The nanobody covers an almost entirely helical surface of MopB, a molybdenum-pterin-binding protein from Pseudomonadota. Most of the site runs along a helical stretch near the C terminus, with long charged side chains at one end and mostly alanine and valine at the other. Part of a second helix and a loop complete it.

Target sequence: MKSKVQFRLRIYRDESIAIGPGKIALLEAIAETGSISGAGRQLGMSYRRAWMLIDEMNRALASPAVNTATGGSHGGGTALTPVGEQLIKHYRAIESAARVAAAADISALTRLLAS

Starting nanobody: QVQLVESGGGSVQAGGSLRLSCAASGSTSSIYVMAWFRQAPGKGREGVAVISSGAYYADAVKGRFTISQDNAKNTLYLQMNSLKPEDTAMYYCAALTFVRRRGGGSTYPSYDYWGQGTQVTVSS

Predicted complex (target, then binder):
């Protein structure tokens, strides 16, 4: 038997997901590609959906995660703010910590799966 | 690119201590999580300790092992006290980096970079 364990941490603000795997993946893709359009292509999502996720995320934060003022018109020159970088770093650090610290419980849980 | 090189492994009797080191070189400013893993013969690779904003340990080593790092020297350490025969394994250093994320998924335990490992052998 072979199982795959994936953590999908979601942090809510009111009734919406403020921080979650989709938004973190988008931030990572922006860091890799340098633009919202590049990130959208990498993730297989429309430019409009990527902008919607950024807007939701920025409204949920005390300071924006993505700085779009560079370039002036279309996506080129997009950069993460220090807040955007901290979101990624803490989110992925939480996953790494959980896998190590809870490995025994994860193993116990996966042993309940059918062979 | 980041390169990780472990050292400090060896043979020791049960109850003894060892200190492992992992020297990081290359684009080390992008590293934000470092970890120790181990693999015993015939078993899968398992996490031992992780350091980021805090330090976290597998149950089997908690209280006996301490992970630490010296950022000035780009070096990760694992202090291993009260060693048991069950701690016998190849020990690996691993790093997560911010700038180069492959695939964007969170399907771990995959880390971006790994060392070649250092052997620890604990005899009865």
């Amino acid at each position: 038997m072979k199982s795959k364990v994936q953590f999908r941490l979601r942090i809510y603000r009111d009734e919406s997901i403020a921080i979650g795997p989709g938004k973190i993946a988008l931030l990572e893709a922006i860091a890799e590609t340098g633009s919202i359009s590049g990130a959208g292509r990498q993730l297989g999502m429309s430019y409009r959906r990527a902008w919607m996720l950024i807007d939701e995320m920025n409204r949920a934060l005390a300071s924006p995660a993505v700085n779009t003022a560079t370039g002036g018109s279309h996506g080129g020159g997009t950069a993460l703010t220090p807040v955007g970088e901290q979101l990624i770093k803490h989110y992925r650090a939480i996953e790494s910590a959980a896998r190590v610290a809870a490995a025994a419980d994860i193993s116990a849980l996966t042993r309940l799966l059918a062979s | 690119q980041v390169q990780l090189v472990e050292s400090g492994g060896g043979s020791v009797q049960a109850g003894g201590s060892l200190r492992l080191s992992c020297a990081a070189s290359g684009s080390t400013s992008s590293i934000y999580v470092m970890a120790w893993f181990r693999q015993a013969p015939g078993k899968g690779r398992e996490g031992v300790a992780v350091i980021s904003s805090g330090a976290y340990y597998a149950d089997a080593v908690k209280g006996r092992f301490t992970i630490s790092q010296d950022n000035a020297k780009n070096t990760l350490y694992l202090q291993m006290n009260s060693l048991k025969p069950e701690d016998t394994a190849m020990y690996y250093c691993a790093a997560l980096t911010f700038v180069r994320r492959r695939g964007g998924g969170s399907t771990y335990p995959s880390y971006d970079y790994w060392g070649q490992g250092t052997q620890v052998t604990v005899s009865s």

Residues are numbered sequentially along each chain, not by an antibody scheme. All structures here are computed, and each effect on binding is a judgment drawn from how a structure prediction model rates the interface, not a measurement.

At the start, Y32 and V33 of the binder's CDR1 rest on the target, the first on K89 and R92 and the second on A93. In CDR2, V50 lies against target S96 and V100, and Y56 covers target A97. From CDR3, F98 sits among target A31, L80, E85, I88 and K89, while Y108 leans on target R99. This is the first working design, meaning the best so far, from which each variant is made and against which it is judged.

## Variant 1: Y56→L, F98→Y, R102→Y

With Y56→L in CDR2 and F98→Y and R102→Y in CDR3, the modelled interface deteriorates sharply. The variant cannot be placed reliably, so there are no new contacts to read. It removes the ring over target A97, adds a hydroxyl to the ring beside target L80 and I88, and replaces an arginine that grazes target E32. Any of these could be responsible.

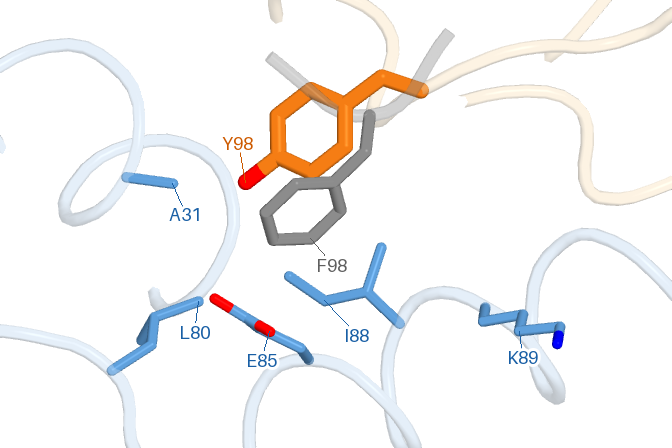
Binder F98→Y, with the old side chain in gray, the new one in orange, and target A31, L80, E85, I88 and K89 in blue. Each close-up shows one of several predicted models, with close polar atoms joined by dashes; the discussion ignores those that don't recur across predictions.

## Variant 2: V33→I

V33→I in CDR1 is predicted to be harmless but no real help. Isoleucine keeps the contact with target A93, and with its extra carbon also reaches target R92. There seems to be room here, though filling it earns nothing, and valine stays.

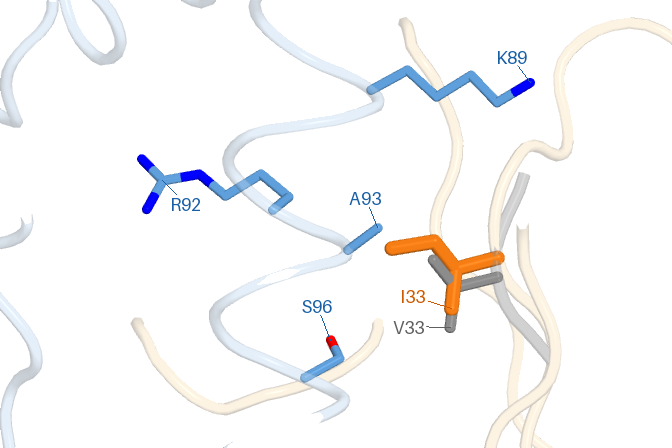
Binder V33→I beside target K89, R92, A93 and S96.

## Variant 3: Y56→F

Y56→F is expected to reduce affinity. The ring still lies on target A97, and contacts even appear between binder V50 and target A97 and between binder R101 and target E32. Only the hydroxyl is gone, which suggests that it matters, but the contacts do not show why.

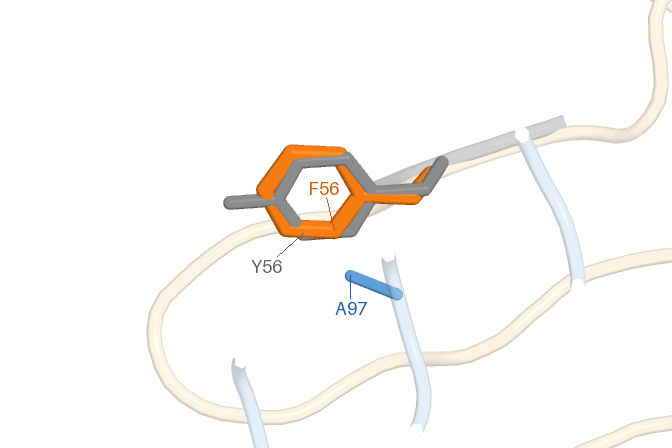
Binder Y56→F over target A97.

## Variant 4: Y57→E, L96→S, S106→W

Combining Y57→E in CDR2 with L96→S and S106→W in CDR3 gives a variant far inferior by the score. Beforehand, Y57 brushes target V100 and A101, L96 brushes target S96, and S106 has no stable partner. Afterwards the binder has no dependable placement. A charge beside nonpolar residues, a lost leucine and a bulky new indole are all plausible causes that cannot be separated.

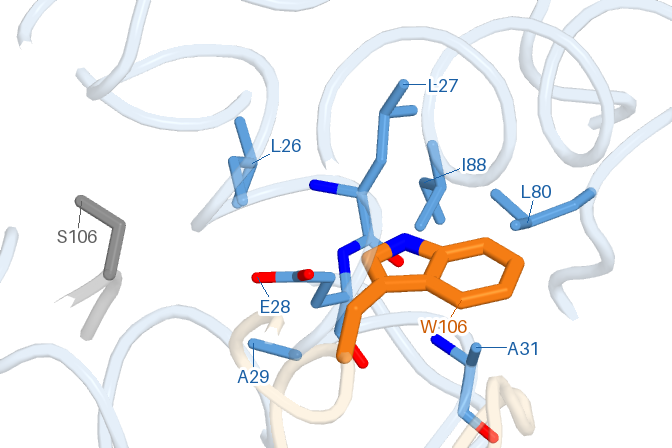
Binder S106→W, with the variant laid onto the earlier design's pose, near target L26, L27, E28, A29, A31, L80 and I88.

## Variant 5: S53→R

S53→R in CDR2 leaves predicted affinity about where it was. Serine only just reaches target H90, whereas the long arginine side chain lies against it. The closer contact brings no evident benefit, perhaps because ordering a flexible side chain has its own cost. The working design is unchanged.

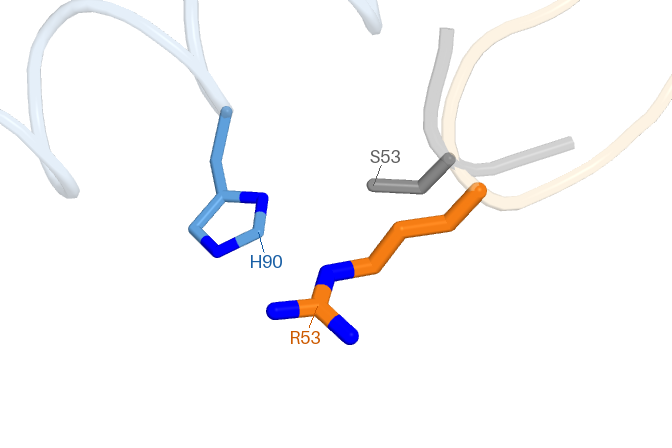
Binder S53→R next to target H90.

## Variant 6: G104→S

The CDR3 substitution G104→S is roughly neutral by the score. Neither residue has a lasting contact with the target. Nearby, the backbone of binder R102 gains a hydrogen bond to target E32, but with no overall advantage the serine is not carried forward.

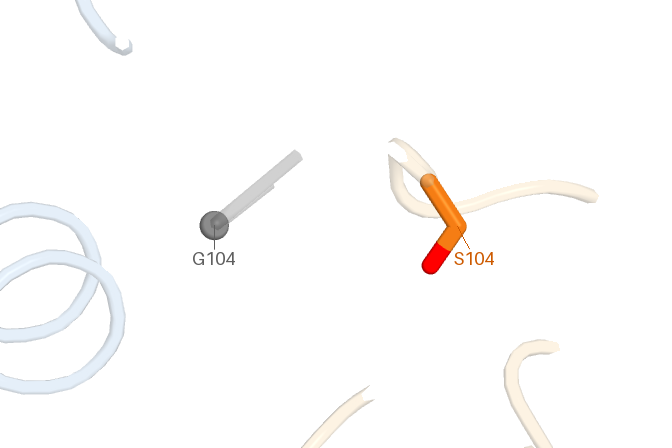
Binder G104→S, with the old binder laid onto the new pose and no target residue close enough to draw.

## Variant 7: S53→D, G104→D, Y108→L

Together, S53→D, G104→D and Y108→L are expected to hurt badly. The prediction no longer settles on a binding arrangement. Two negative charges arrive, one at the position next to target H90, and the aromatic ring that lay against target R99 is lost. This variant alone cannot tell us which matters most.

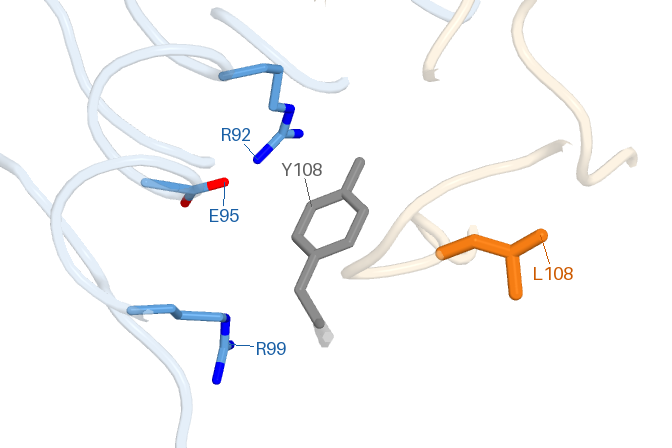
Binder Y108→L, with the variant laid onto the earlier design's pose, near target R92, E95 and R99.

## Variant 8: R100→L, S106→L, Y111→A

The modelled interface deteriorates with the CDR3 substitutions R100→L, S106→L and Y111→A. Binder positions 100 and 111 lose their light contacts with target E32 and S96, respectively. In exchange, L106 skims target R99 and binder V50 meets target A97. The lost contacts are marginal, so the cost may lie in removing a positive charge near a glutamate or in altering how the loop is supported.

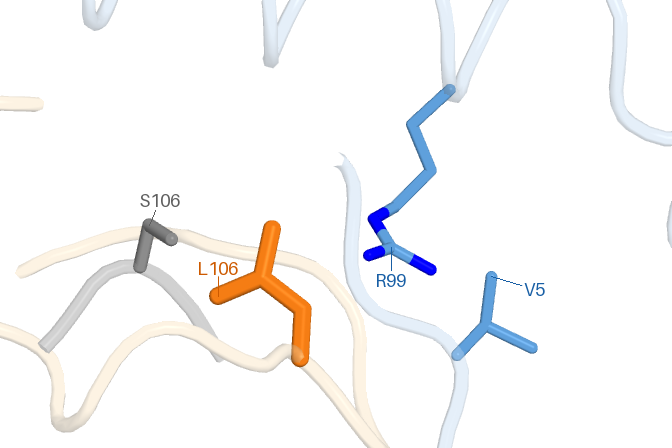
Binder S106→L, with the old binder laid onto the new pose, near target V5 and R99.

## Variant 9: Y56→R

Y56→R is predicted to be very harmful. Tyrosine covers target A97, but with arginine the nanobody cannot be positioned with any confidence. An alanine methyl group suits a flat ring and offers nothing to a charged guanidinium, a likely reason why this single change costs so much.

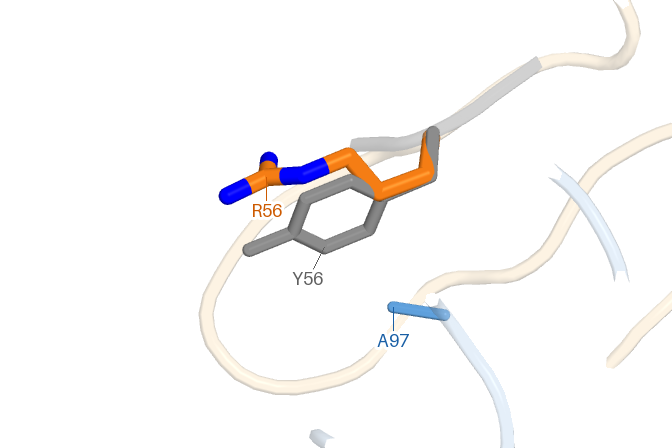
Binder Y56→R with target A97.

## Variant 10: S53→D

On its own, S53→D is expected to reduce affinity greatly. Although serine merely grazes target H90, aspartate leaves no trustworthy model of the complex, so it could by itself account for variant 7. Since the much larger arginine is tolerated, I suspect the negative charge more than the size, though no contact identifies the conflict.

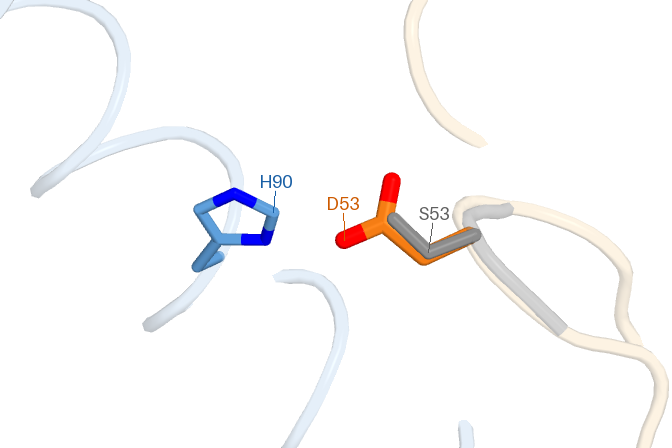
Binder S53→D, with the variant laid onto the earlier design's pose, beside target H90.

## Variant 11: Y32→F, S53→T, L96→R

Y32→F, S53→T and L96→R, one in each CDR, are together expected to enhance affinity. F32 rests on target K89 and R92 as tyrosine did, and T53 touches target H90 as lightly as serine did. The conspicuous change is at binder position 96. Where leucine hardly reached target S96, arginine forms a hydrogen bond to it, another to the backbone of target R92, and a salt bridge with target E95. Binder V50 also picks up target A97.

Arginine has the reach and the hydrogen-bond donors for this polar patch, although it brings its charge close to that of target R92. It is the likeliest source of the gain, but no variant introduces it alone. All three substitutions enter the working design.

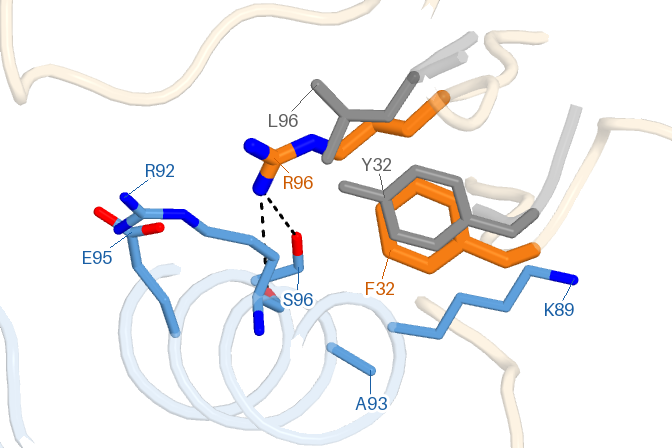
Binder Y32→F and L96→R along target K89, R92, A93, E95 and S96.

## Variant 12: S110→D

With S110→D in CDR3, the modelled interface improves. Serine has no regular target contact, and the aspartate ends up near target E95, a like charge that should repel it. The contacts therefore do not explain the gain. The aspartate might help organize the arginine-rich CDR3, but that is conjecture. D110 joins the working design.

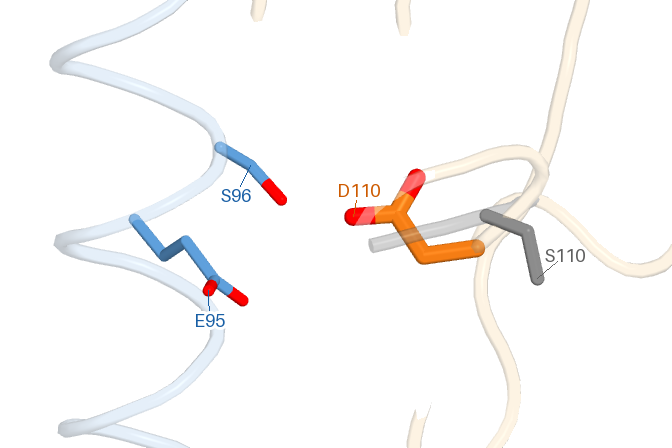
Binder S110→D near target E95 and S96.

## Variant 13: F98→R

The F98→R variant is far inferior by the score. In the working design, phenylalanine nestles among target A31, E85, I88 and K89, whereas arginine retains only a glancing contact with E85. Despite its charged members, this patch probably acts as a hydrophobic seat, with the aliphatic stems of glutamate and lysine lining it alongside alanine and isoleucine. A nearby acid is not enough to make it an arginine site.

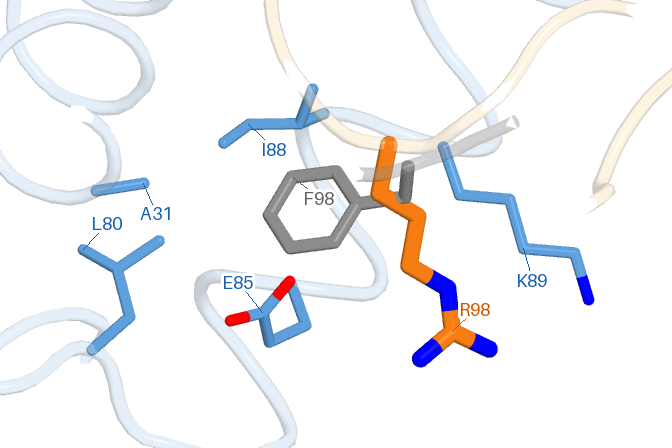
Binder F98→R among target A31, L80, E85, I88 and K89.

## Variant 14: Y56→V

Y56→V is expected to hurt. Valine keeps the contact with target A97 and adds one with target A101, so touching more residues does not ensure a better design. The loss is milder than with arginine, which fits a preference for nonpolar surface here, but a small branched side chain apparently cannot stand in for tyrosine.

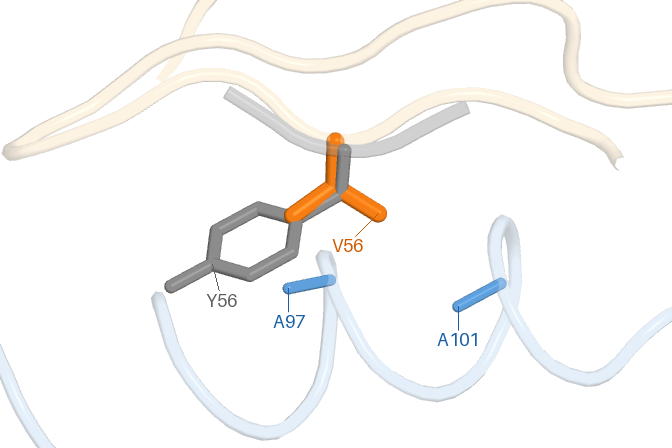
Binder Y56→V beside target A97 and A101.

## Variant 15: R100→G, G105→T, D110→N

The CDR3 set R100→G, G105→T and D110→N is predicted to be strongly harmful. Binder position 100 trades a faint contact with target A31 for one with target E32, and neither T105 nor N110 engages the target consistently. The like-charge pairing at position 110 is gone, but the nanobody shifts and binder R96 loses its salt bridge to target E95. Moving a glycine within the loop may change its shape, and the aspartate that helped earlier is removed, so the blame cannot be assigned.

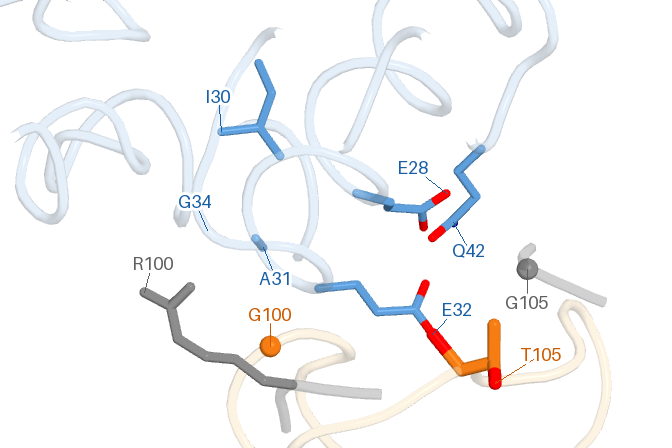
Binder R100→G and G105→T with target E28, I30, A31, E32, G34 and Q42.

## Variant 16: R96→W

R96→W is expected to reduce affinity severely. Tryptophan still lies against target R92, but the salt bridge to target E95 and the hydrogen bonds to target S96 and the R92 backbone vanish. The binder moves, and a new hydrogen bond from its Y111 to target S96 does not make up the difference. This single substitution supports the idea that the position needs arginine's charge and donors more than bulk.

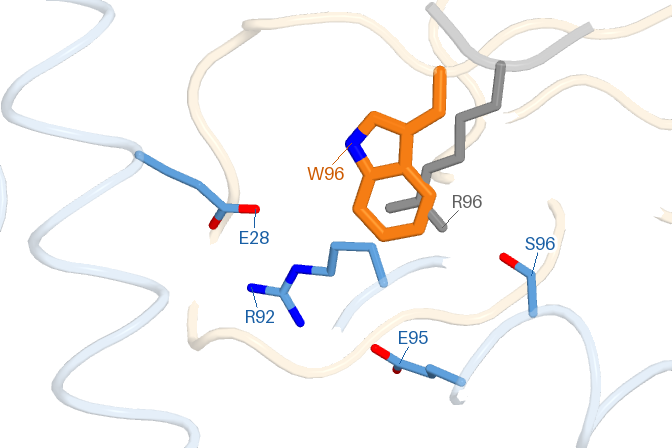
Binder R96→W with target E28, R92, E95 and S96.

## Variant 17: Y56→Q

The modelled interface deteriorates greatly with Y56→Q. Glutamine contacts target A97 just as tyrosine does, so the partner alone does not explain it. A flexible polar side chain is probably a poor cover for a methyl group. That fits the pattern at this position, where glutamine and arginine cost more than phenylalanine and valine.

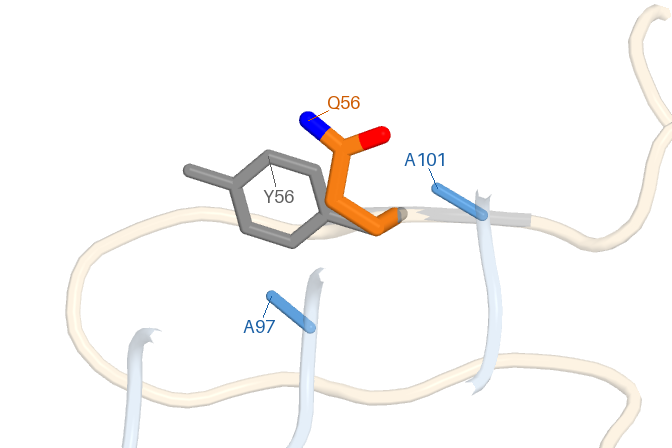
Binder Y56→Q beside target A97 and A101.

## Variant 18: S52→N, G105→D, T107→S

S52→N in CDR2, together with G105→D and T107→S in CDR3, is far inferior by the score. Locally the asparagine looks attractive: where serine only grazed target A93, it sits against that residue and hydrogen-bonds to its backbone. Binder positions 105 and 107 remain without stable partners. However, binder R96 loses its salt bridge to target E95 and its hydrogen bonds to target R92 and S96. That loss probably outweighs the local gain, whichever substitution causes it.

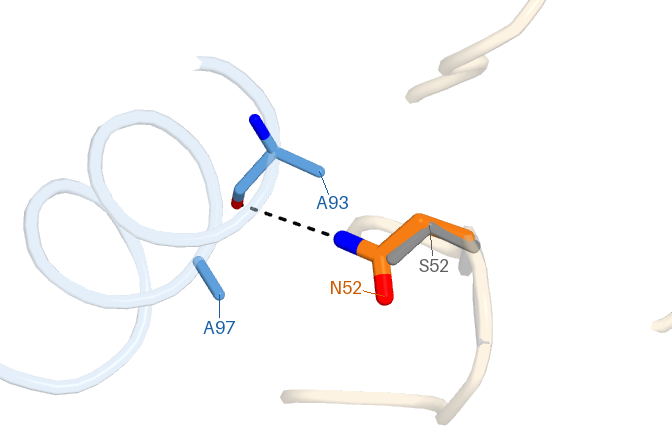
Binder S52→N near target A93 and A97.

## Variant 19: F32→L, A58→F, R100→T

F32→L, A58→F and R100→T, spread across the three CDRs, are expected to hurt a great deal. No reliable complex emerges. The variant gives up the ring on target K89 and R92, puts a large side chain where alanine just reached target V100, and removes an arginine that brushed target A31. Lost packing and crowding are both possible, but neither is isolated.

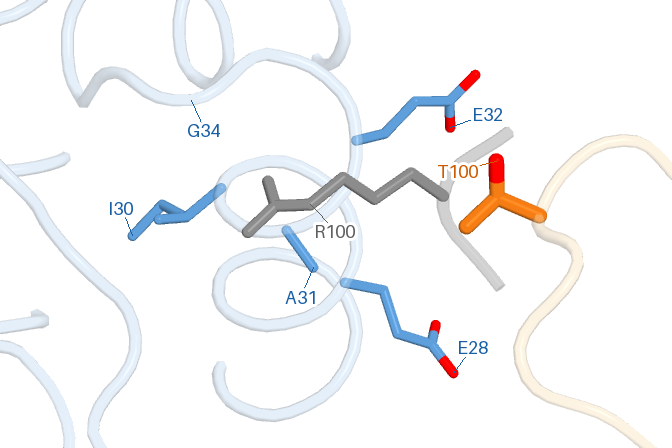
Binder R100→T, with the variant laid onto the earlier design's pose, near target E28, I30, A31, E32 and G34.

## The final design

The best design overall is variant 12, which carries Y32→F, S53→T, L96→R and S110→D. It is far superior to the starting nanobody by the score, although confidence in its predicted interface is only moderate.

Final sequence: QVQLVESGGGSVQAGGSLRLSCAASGSTSSIFVMAWFRQAPGKGREGVAVISTGAYYADAVKGRFTISQDNAKNTLYLQMNSLKPEDTAMYYCAARTFVRRRGGGSTYPDYDYWGQGTQVTVSS

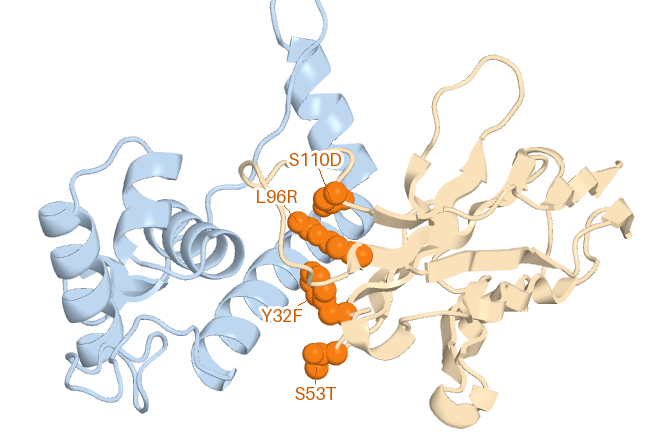
The whole final complex, with the target in pale blue, the binder in pale orange, and the side chains that differ from the start as orange spheres.

## What MopB wants from a binder

The predictions favor aromatic packing at either end of the site and a polar anchor between. Binder position 98 suits phenylalanine, seated among target A31, E85, I88 and K89. Position 56 suits tyrosine over target A97, and every replacement tried is inferior, even phenylalanine. Position 96 suits arginine, which ties together target E95, S96 and the backbone of R92.

Around these, the favored binder has an aromatic ring at position 32 on target K89 and R92, and compact hydrophobic side chains at positions 33 and 50 along target A93, S96, A97 and V100. The backbone of binder R102 and G103 hydrogen-bonds to target E32. Aspartate is favored at binder position 110, for reasons the contacts leave open.

The predictions argue against arginine or glutamine at binder position 56, arginine at 98, tryptophan at 96 and aspartate at 53. They also give little reward for extra peripheral contacts, and disfavor combinations that disturb the bonds made by binder R96, even when a new hydrogen bond forms elsewhere.